The target is a HicB-like antitoxin of toxin-antitoxin system domain-containing protein from Anaerostipes caccae.

Target sequence: MMKQKMAYPIVLKRTDDGYYVSIPDFDTGTQGETIADAMEMARDAIGLIGTDMEDEGKELPEPNTISPEIVPGDIVTLVDVDFLEYRKK

Starting minibinder: SISPETIAEILELQEENGPSALVLPFEVVERVAEELGVPEESVLEAAEAVKAFEVGQESPEEVRRRMERVVGLSPEELKEVLRKALLQ

The predicted pose of the binder on its target:
């Protein structure tokens, strides 16, 4: 069953060139040059992995409340991913 | 301690996406948790509740109950406190 839109927490960790992005619910990471770019890269990664999971007959992860292993310099946000719109790409 | 460049990025995101763009530097979470007398986890859970409502994962009643329980604030109050902490 396809879910239309879900919000997942992500953690942005500052690097020399931008941000490394941790996406805990999908056990993956990505990167971006700005906060906005990092969020878009995260939406893309979640969309790719989530639609692949659905194609395999798996349920999408439920968004977890972030366990707070954040440190100075980290930024927490949430990204909403529209899986139906992602499939149209 | 949050760089002016980072503050500007966050404010620009909020201008483009609305105040629902809950982008929370560690320092903001820490400041709000201290001000409210709650664990940092509670501030994060409250932000997650606001976003869950915005994407349709929780009803307004569920969100208000959860937020009252974890931070003792409405969604509107939390957004104001977060913004104030960002601009310190």
């Amino acid at each position: 069953m396809m879910k239309q839109k879900m919000a997942y927490p992500i953690v942005l960790k500052r690097t020399d060139d931008g941000y490394y992005v941790s996406i805990p619910d999908f056990d993956t990471g990505t990167q971006g040059e700005t906060i906005a770019d990092a969020m878009e890269m995260a939406r893309d990664a979640i969309g790719l992995i989530g639609t692949d999971m659905e194609d395999e007959g798996k349920e999408l992860p439920e968004p977890n409340t972030i366990s707070p292993e954040i440190v100075p310099g980290d930024i927490v946000t949430l990204v909403d991913v529209d899986f139906l719109e992602y499939r149209k790409k | 301690s949050i760089s002016p460049e980072t503050i500007a990025e966050i404010l620009e995101l909020q201008e483009e996406n609305g105040p629902s763009a809950l982008v929370l530097p560690f320092e903001v979470v820490e400041r709000v948790a201290e001000e409210l007398g709650v664990p940092e986890e509670s501030v994060l859970e409250a932000a997650e509740a606001v976003k869950a409502f915005e994407v349709g994962q929780e009803s307004p009643e569920e969100v208000r109950r959860r937020m009252e329980r974890v931070v003792g604030l409405s969604p509107e109050e939390l957004k104001e406190v977060l913004r104030k902490a960002l601009l310190q």

All structures here are computer models, and every binding outcome is predicted from them rather than measured.

The first design combines V23M, F26I and L44A, and predicted affinity decreases sharply. In the baseline, the best design so far, binder Val23 rests on target Ile35 and binder Leu44 on target Val76. Binder Phe26 covers target Ile70, Val71 and Pro72 while hydrogen-bonding to Asp74, backbone to backbone. Smaller side chains at 26 and 44 may leave hydrophobic surface uncovered, but the variant has no reliable docked structure to confirm this.

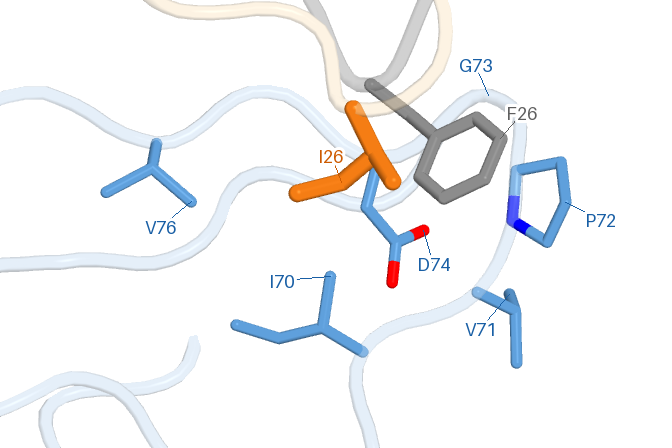
F26I beside target Ile70, Val71 and Pro72, with the old side chain gray, the new one orange and target residues blue. Dashes in these pictures mark polar contacts in a single prediction; a bond that most other predictions lack is treated as absent in the text.

L24F, F26G and E48R together are predicted to be very damaging. Binder Phe24 keeps its backbone bond to target Val76 and adds packing there. Binder Arg48 retains target Leu78 and reaches Asn64. Gly26 preserves the bond to target Asp74 but has no side chain to cover Ile70 through Pro72, a loss that plausibly outweighs the gains.

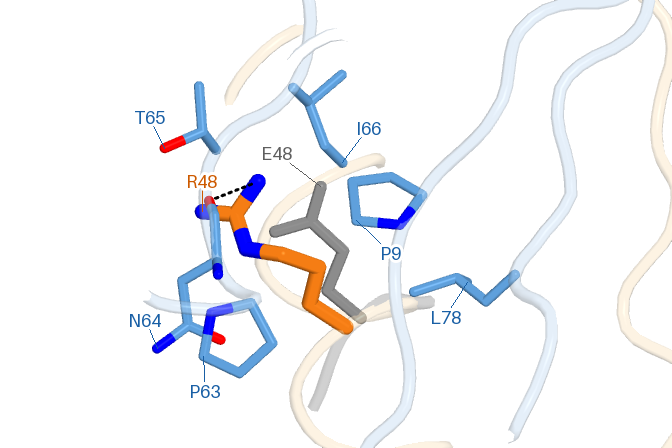
E48R with target Asn64, Thr65 and Leu78.

With V23T, E27W and V29L, the design is far inferior by the score. Binder Thr23 trades target Ile35 for a hydrogen bond to Thr77, Trp27 engages target Pro72, and Leu29 moves from target Ile70 to Val76. The whole binder shifts, separating its Leu44 from target Val76 and its Val55 from target Ala7. New contacts can evidently come at the cost of existing ones.

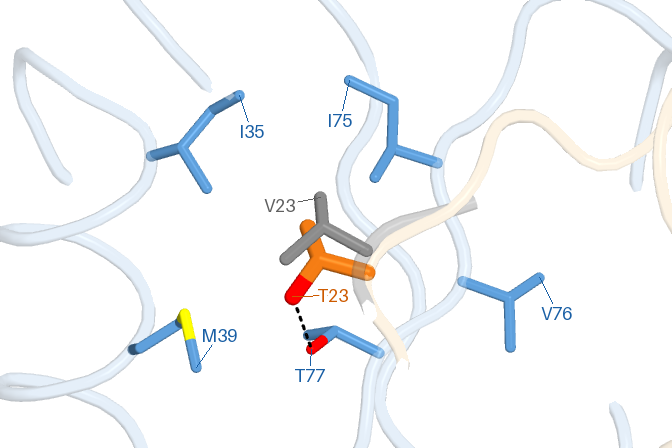
V23T with target Ile35 and Thr77.

Predicted affinity falls steeply with L24E, K51N and V55L, and no dependable binding mode emerges. In the baseline, Lys51 in the binder's third helix lies against target Ala7 and Leu78 and forms a salt bridge with Asp80, with binder Val55 alongside. Asparagine is too short and uncharged to reproduce that arrangement, while Glu24 would put a charge near target Val76. Either could contribute.

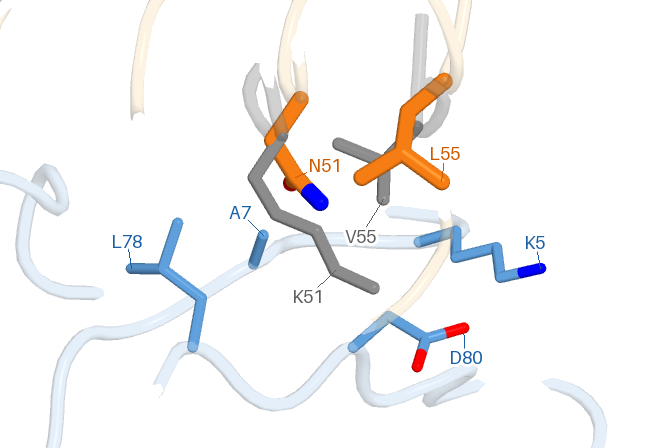
V55L and K51N near target Ala7, Leu78 and Asp80.

The combination L22P, V23A and F26Y is predicted to be severely damaging. The model cannot place this binder with confidence, so any explanation rests on the baseline, where the backbone of binder Leu22 bonds to target Thr77. Proline restricts that loop and lacks an amide hydrogen, and Ala23 offers target Ile35 less surface than valine.

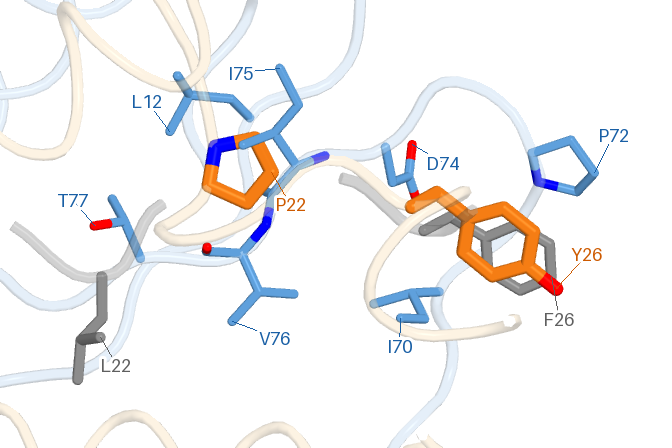
F26Y and L22P, overlaid on the earlier pose, with target Ile70, Pro72 and Thr77.

E9R, L22I and L24Y give a much inferior design by the score, without a trustworthy pose. Baseline Glu9, in the first helix, touches target Ile35 and hydrogen-bonds to its backbone. Arginine reverses the charge and cannot accept a hydrogen bond through its side chain. The other substitutions reshape the loop running along target Val76 and Thr77, so the cause remains open.

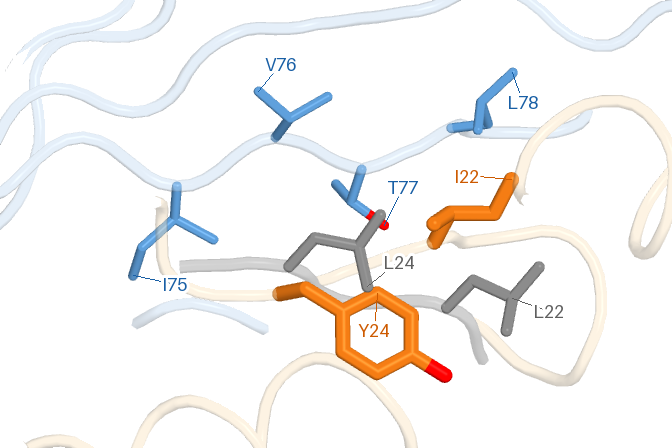
L24Y and L22I, overlaid on the earlier pose, beside target Ile75 through Leu78.

For I10A, V23A and L44T, predicted affinity decreases greatly. Binder Ile10 originally grazes target Ile35, Val23 sits against it, and Leu44 meets target Val76. All three substitutions remove hydrophobic bulk, which could weaken the interface or the binder's own core. The docking is too uncertain to distinguish these possibilities.

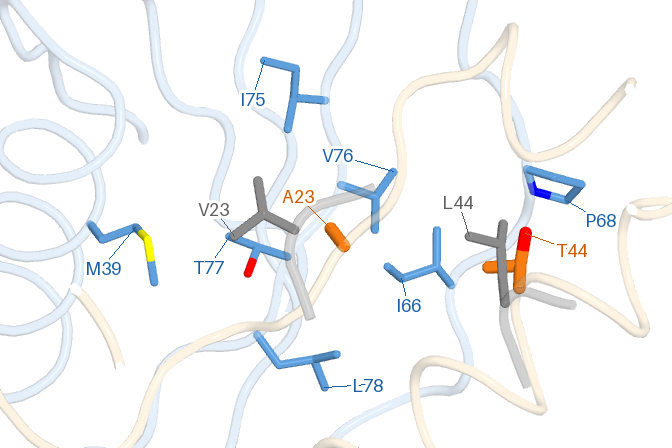
V23A and L44T, overlaid on the earlier pose, near target Val76, Thr77 and Leu78.

F26Y, V29I and Q57M are predicted to be advantageous, and this design becomes the baseline. Binder Tyr26 keeps phenylalanine's contacts, and Ile29 exchanges target Ile70 for Val76. Where binder Gln57 only skimmed the surface, Met57 settles on target Met6 and Ala7. Binder Glu27 also gains a bond to the backbone of target Gly73, and Leu44 reaches target Ile70, although Val55 leaves target Ala7.

Better hydrophobic coverage is a reasonable explanation, but no single substitution can take the credit. The result also suggests that Tyr26 was not by itself responsible for the earlier loss alongside L22P and V23A.

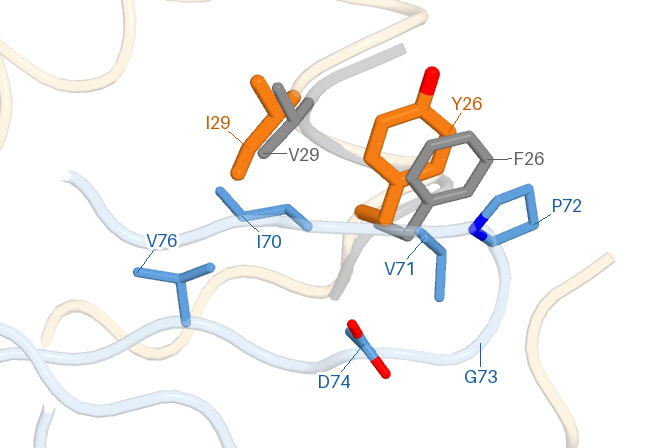
F26Y and V29I with target Ile70, Pro72 and Val76.

Introducing L13R, Y26L and M57R is predicted to be highly damaging and leaves the binding mode unresolved. Binder Leu13 had covered target Ile35 and Ala36, and Met57 had covered target Met6 and Ala7. Arginine brings charge to both nonpolar patches, while Leu26 gives up the ring that lay across target Ile70 through Pro72.

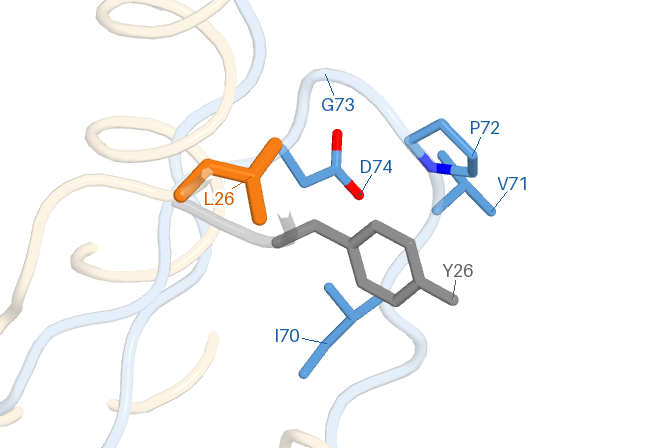
Y26L, overlaid on the earlier pose, with target Ile70, Val71 and Pro72.

V23I, E48Q and M57Q are predicted to be tolerated, with about the same result as the baseline, which stays in place. Binder Ile23 still meets target Ile35. Gln48 holds target Leu78 and swaps contact with Asn64 for a bond to the Thr65 backbone. Gln57 touches target Met6 and bonds to the Ala7 backbone. Polar contacts may therefore be able to stand in for some packing here.

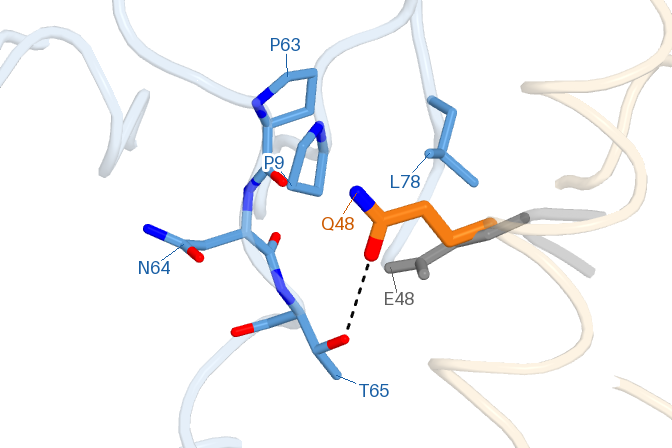
E48Q with target Asn64, Thr65 and Leu78.

By the score, L13I, L22Q and E27L make a far inferior design, and its position on the target is uncertain. Isoleucine branches closer to the backbone than binder Leu13 and may fit target Ile35 and Ala36 differently. Gln22 makes the binder's loop more polar, and the Leu27 side chain cannot reproduce glutamate's bond to target Gly73.

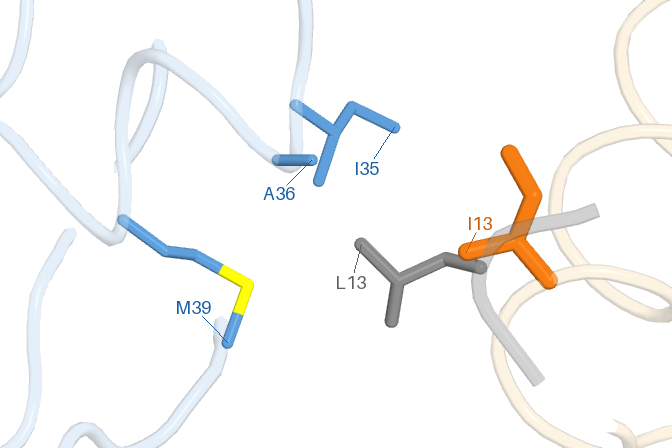
L13I, overlaid on the earlier pose, with target Ile35, Ala36 and Met39.

L44Y, E48P and M57R bring a large decrease in predicted affinity. Binder Tyr44 keeps target Ile70 but loses Val76. Pro48 retains target Leu78 but loses Asn64, and proline may distort the third helix, whose Val55 also leaves target Asp80. Binder Arg57 gives up target Ala7 and forms a salt bridge with Glu62, which does not rescue the combination.

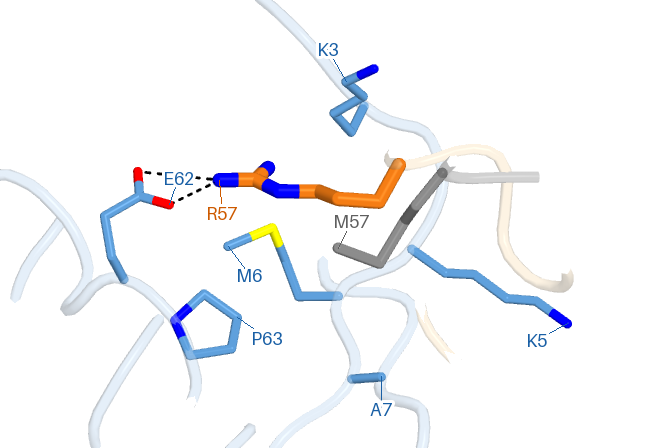
M57R with target Met6, Ala7 and Glu62.

Predicted affinity increases with T6I, P19G and E40M, which are carried into the new baseline. Binder Ile6 lightly brushes target Tyr19 and Ile75, as threonine did, and now Ile35 too. Met40 comes just within reach of target Ile70, which binder Leu44 no longer contacts. Position 19 stays free of lasting target contacts. These marginal changes do not explain the gain, and an effect on the binder's own shape is possible.

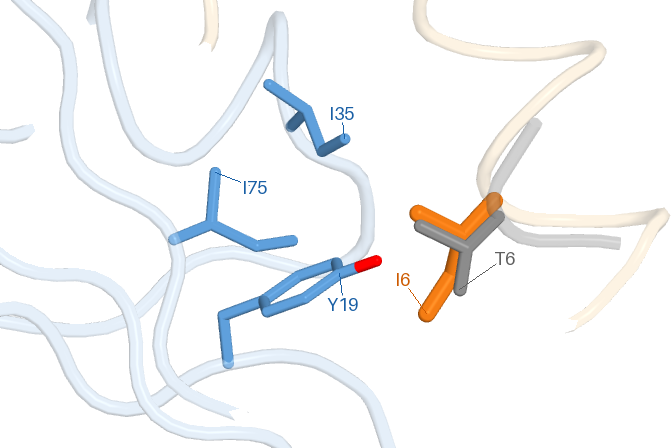
T6I near target Tyr19, Ile35 and Ile75.

Y26P, I29V and E48L are predicted to be strongly damaging. Binder Pro26 touches target Gly73 and Asp74 but loses the Ile70 through Pro72 patch and the backbone bond, as might be expected without an aromatic ring or amide hydrogen. Val29 loses target Val76, and Leu48 keeps target Leu78 while exchanging Thr65 for Pro9. Binder Glu27 also loses its bond to target Gly73, and Leu13 leaves target Ile35.

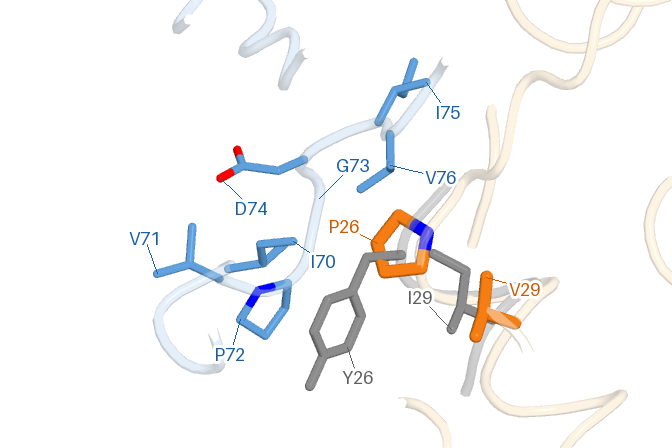
Y26P and I29V with target Ile70, Pro72, Asp74 and Val76.

With E5D, V23I and K84R, predicted affinity is essentially unchanged, so the baseline is retained. Binder positions 5 and 84 keep their charges and make no persistent target contact. Ile23 holds target Ile35 but drops Thr77, while binder Val55 regains target Ala7. Isoleucine again appears to be a workable alternative to valine at 23.

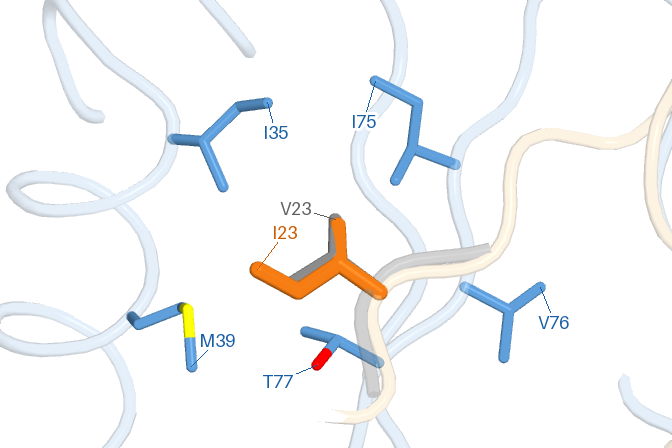
V23I with target Ile35 and Thr77.

The design carrying L13E, L22K and E45V is far inferior by the score and has no convincing docked arrangement. Binder Glu13 would bring a charge against target Ile35 and Ala36, and Lys22 adds another to the loop beside target Thr77. Binder Glu45 had only grazed target Thr65. Since isoleucine at 13 also accompanied a large loss, shape may matter as well as charge, though neither is tested alone.

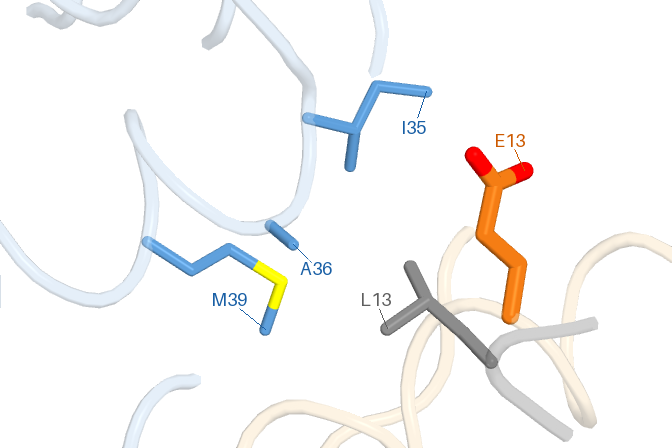
L13E with target Ile35, Ala36 and Met39.

Predicted affinity drops markedly under Y26P, E48L and K51V, with no well-defined complex. The first two substitutions remove the binder's aromatic ring at 26 and its polar group near target Thr65. Val51 additionally rules out the salt bridge to target Asp80, although that pair has already fared poorly with Lys51 present.

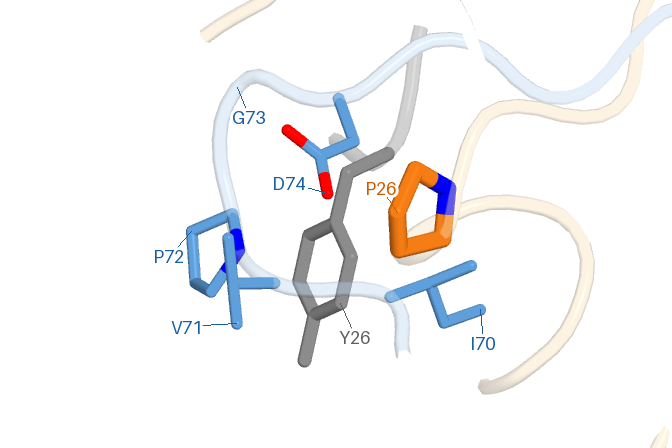
Y26P near target Ile70, Pro72 and Asp74.

Y26P and E48L, joined by R65E, are predicted to be very damaging. Binder Pro26 touches target Ile70 and Asp74 but loses Val71, Pro72 and the backbone bond, and Glu27 loses its bond to target Gly73. Leu48 trades target Thr65 for Pro63 while keeping Leu78. Binder position 65 has no stable target contact either way. Proline is the likelier culprit, but it is never separated from Leu48.

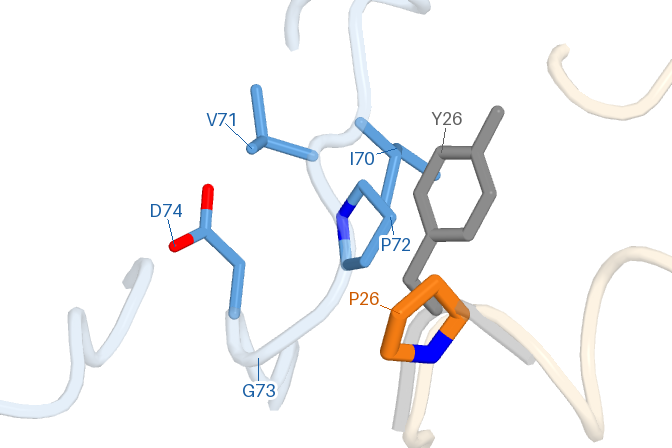
Y26P with target Ile70 through Asp74.

The best design overall carries T6I, P19G, F26Y, V29I, E40M and Q57M. It is superior to the start by the score, and its interface is modelled with confidence.

Final sequence: SISPEIIAEILELQEENGGSALVLPYEVIERVAEELGVPMESVLEAAEAVKAFEVGMESPEEVRRRMERVVGLSPEELKEVLRKALLQ

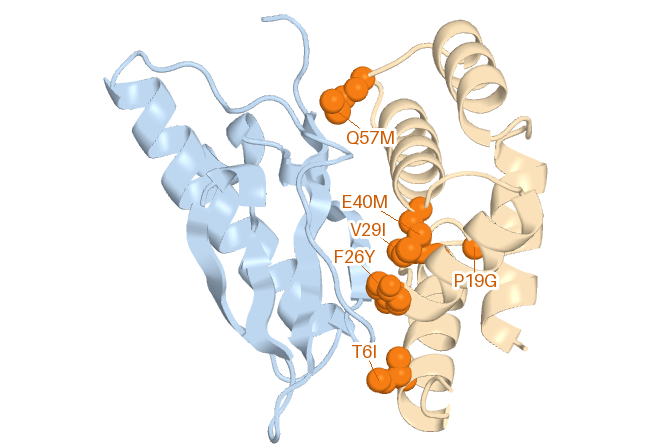
The whole final complex, with the target pale blue, the binder pale orange and side chains that differ from the start as orange spheres.

The predictions favor a binder that follows the target's backbone and covers the nonpolar patches on either side, although all substitutions were tested in groups. Binder positions 22, 24 and 26 supply backbone bonds to target Thr77, Val76 and Asp74, with Glu27 bonding to Gly73. Position 26 does best with an aromatic ring over target Ile70 through Pro72. Target Val76 is well served by binder Ile29 and Leu44, and target Ile35 by binder Glu9, Leu13 and valine or isoleucine at 23.

Toward the other end, the models favor binder Lys51 paired with target Asp80, with Val55 nearby. Glutamate or glutamine suits position 48 over target Leu78, and methionine or glutamine suits position 57 at target Met6 and Ala7. They argue against proline at 22, 26 or 48, charge at 13, losing the ring at 26, and smaller side chains at 23 or 44.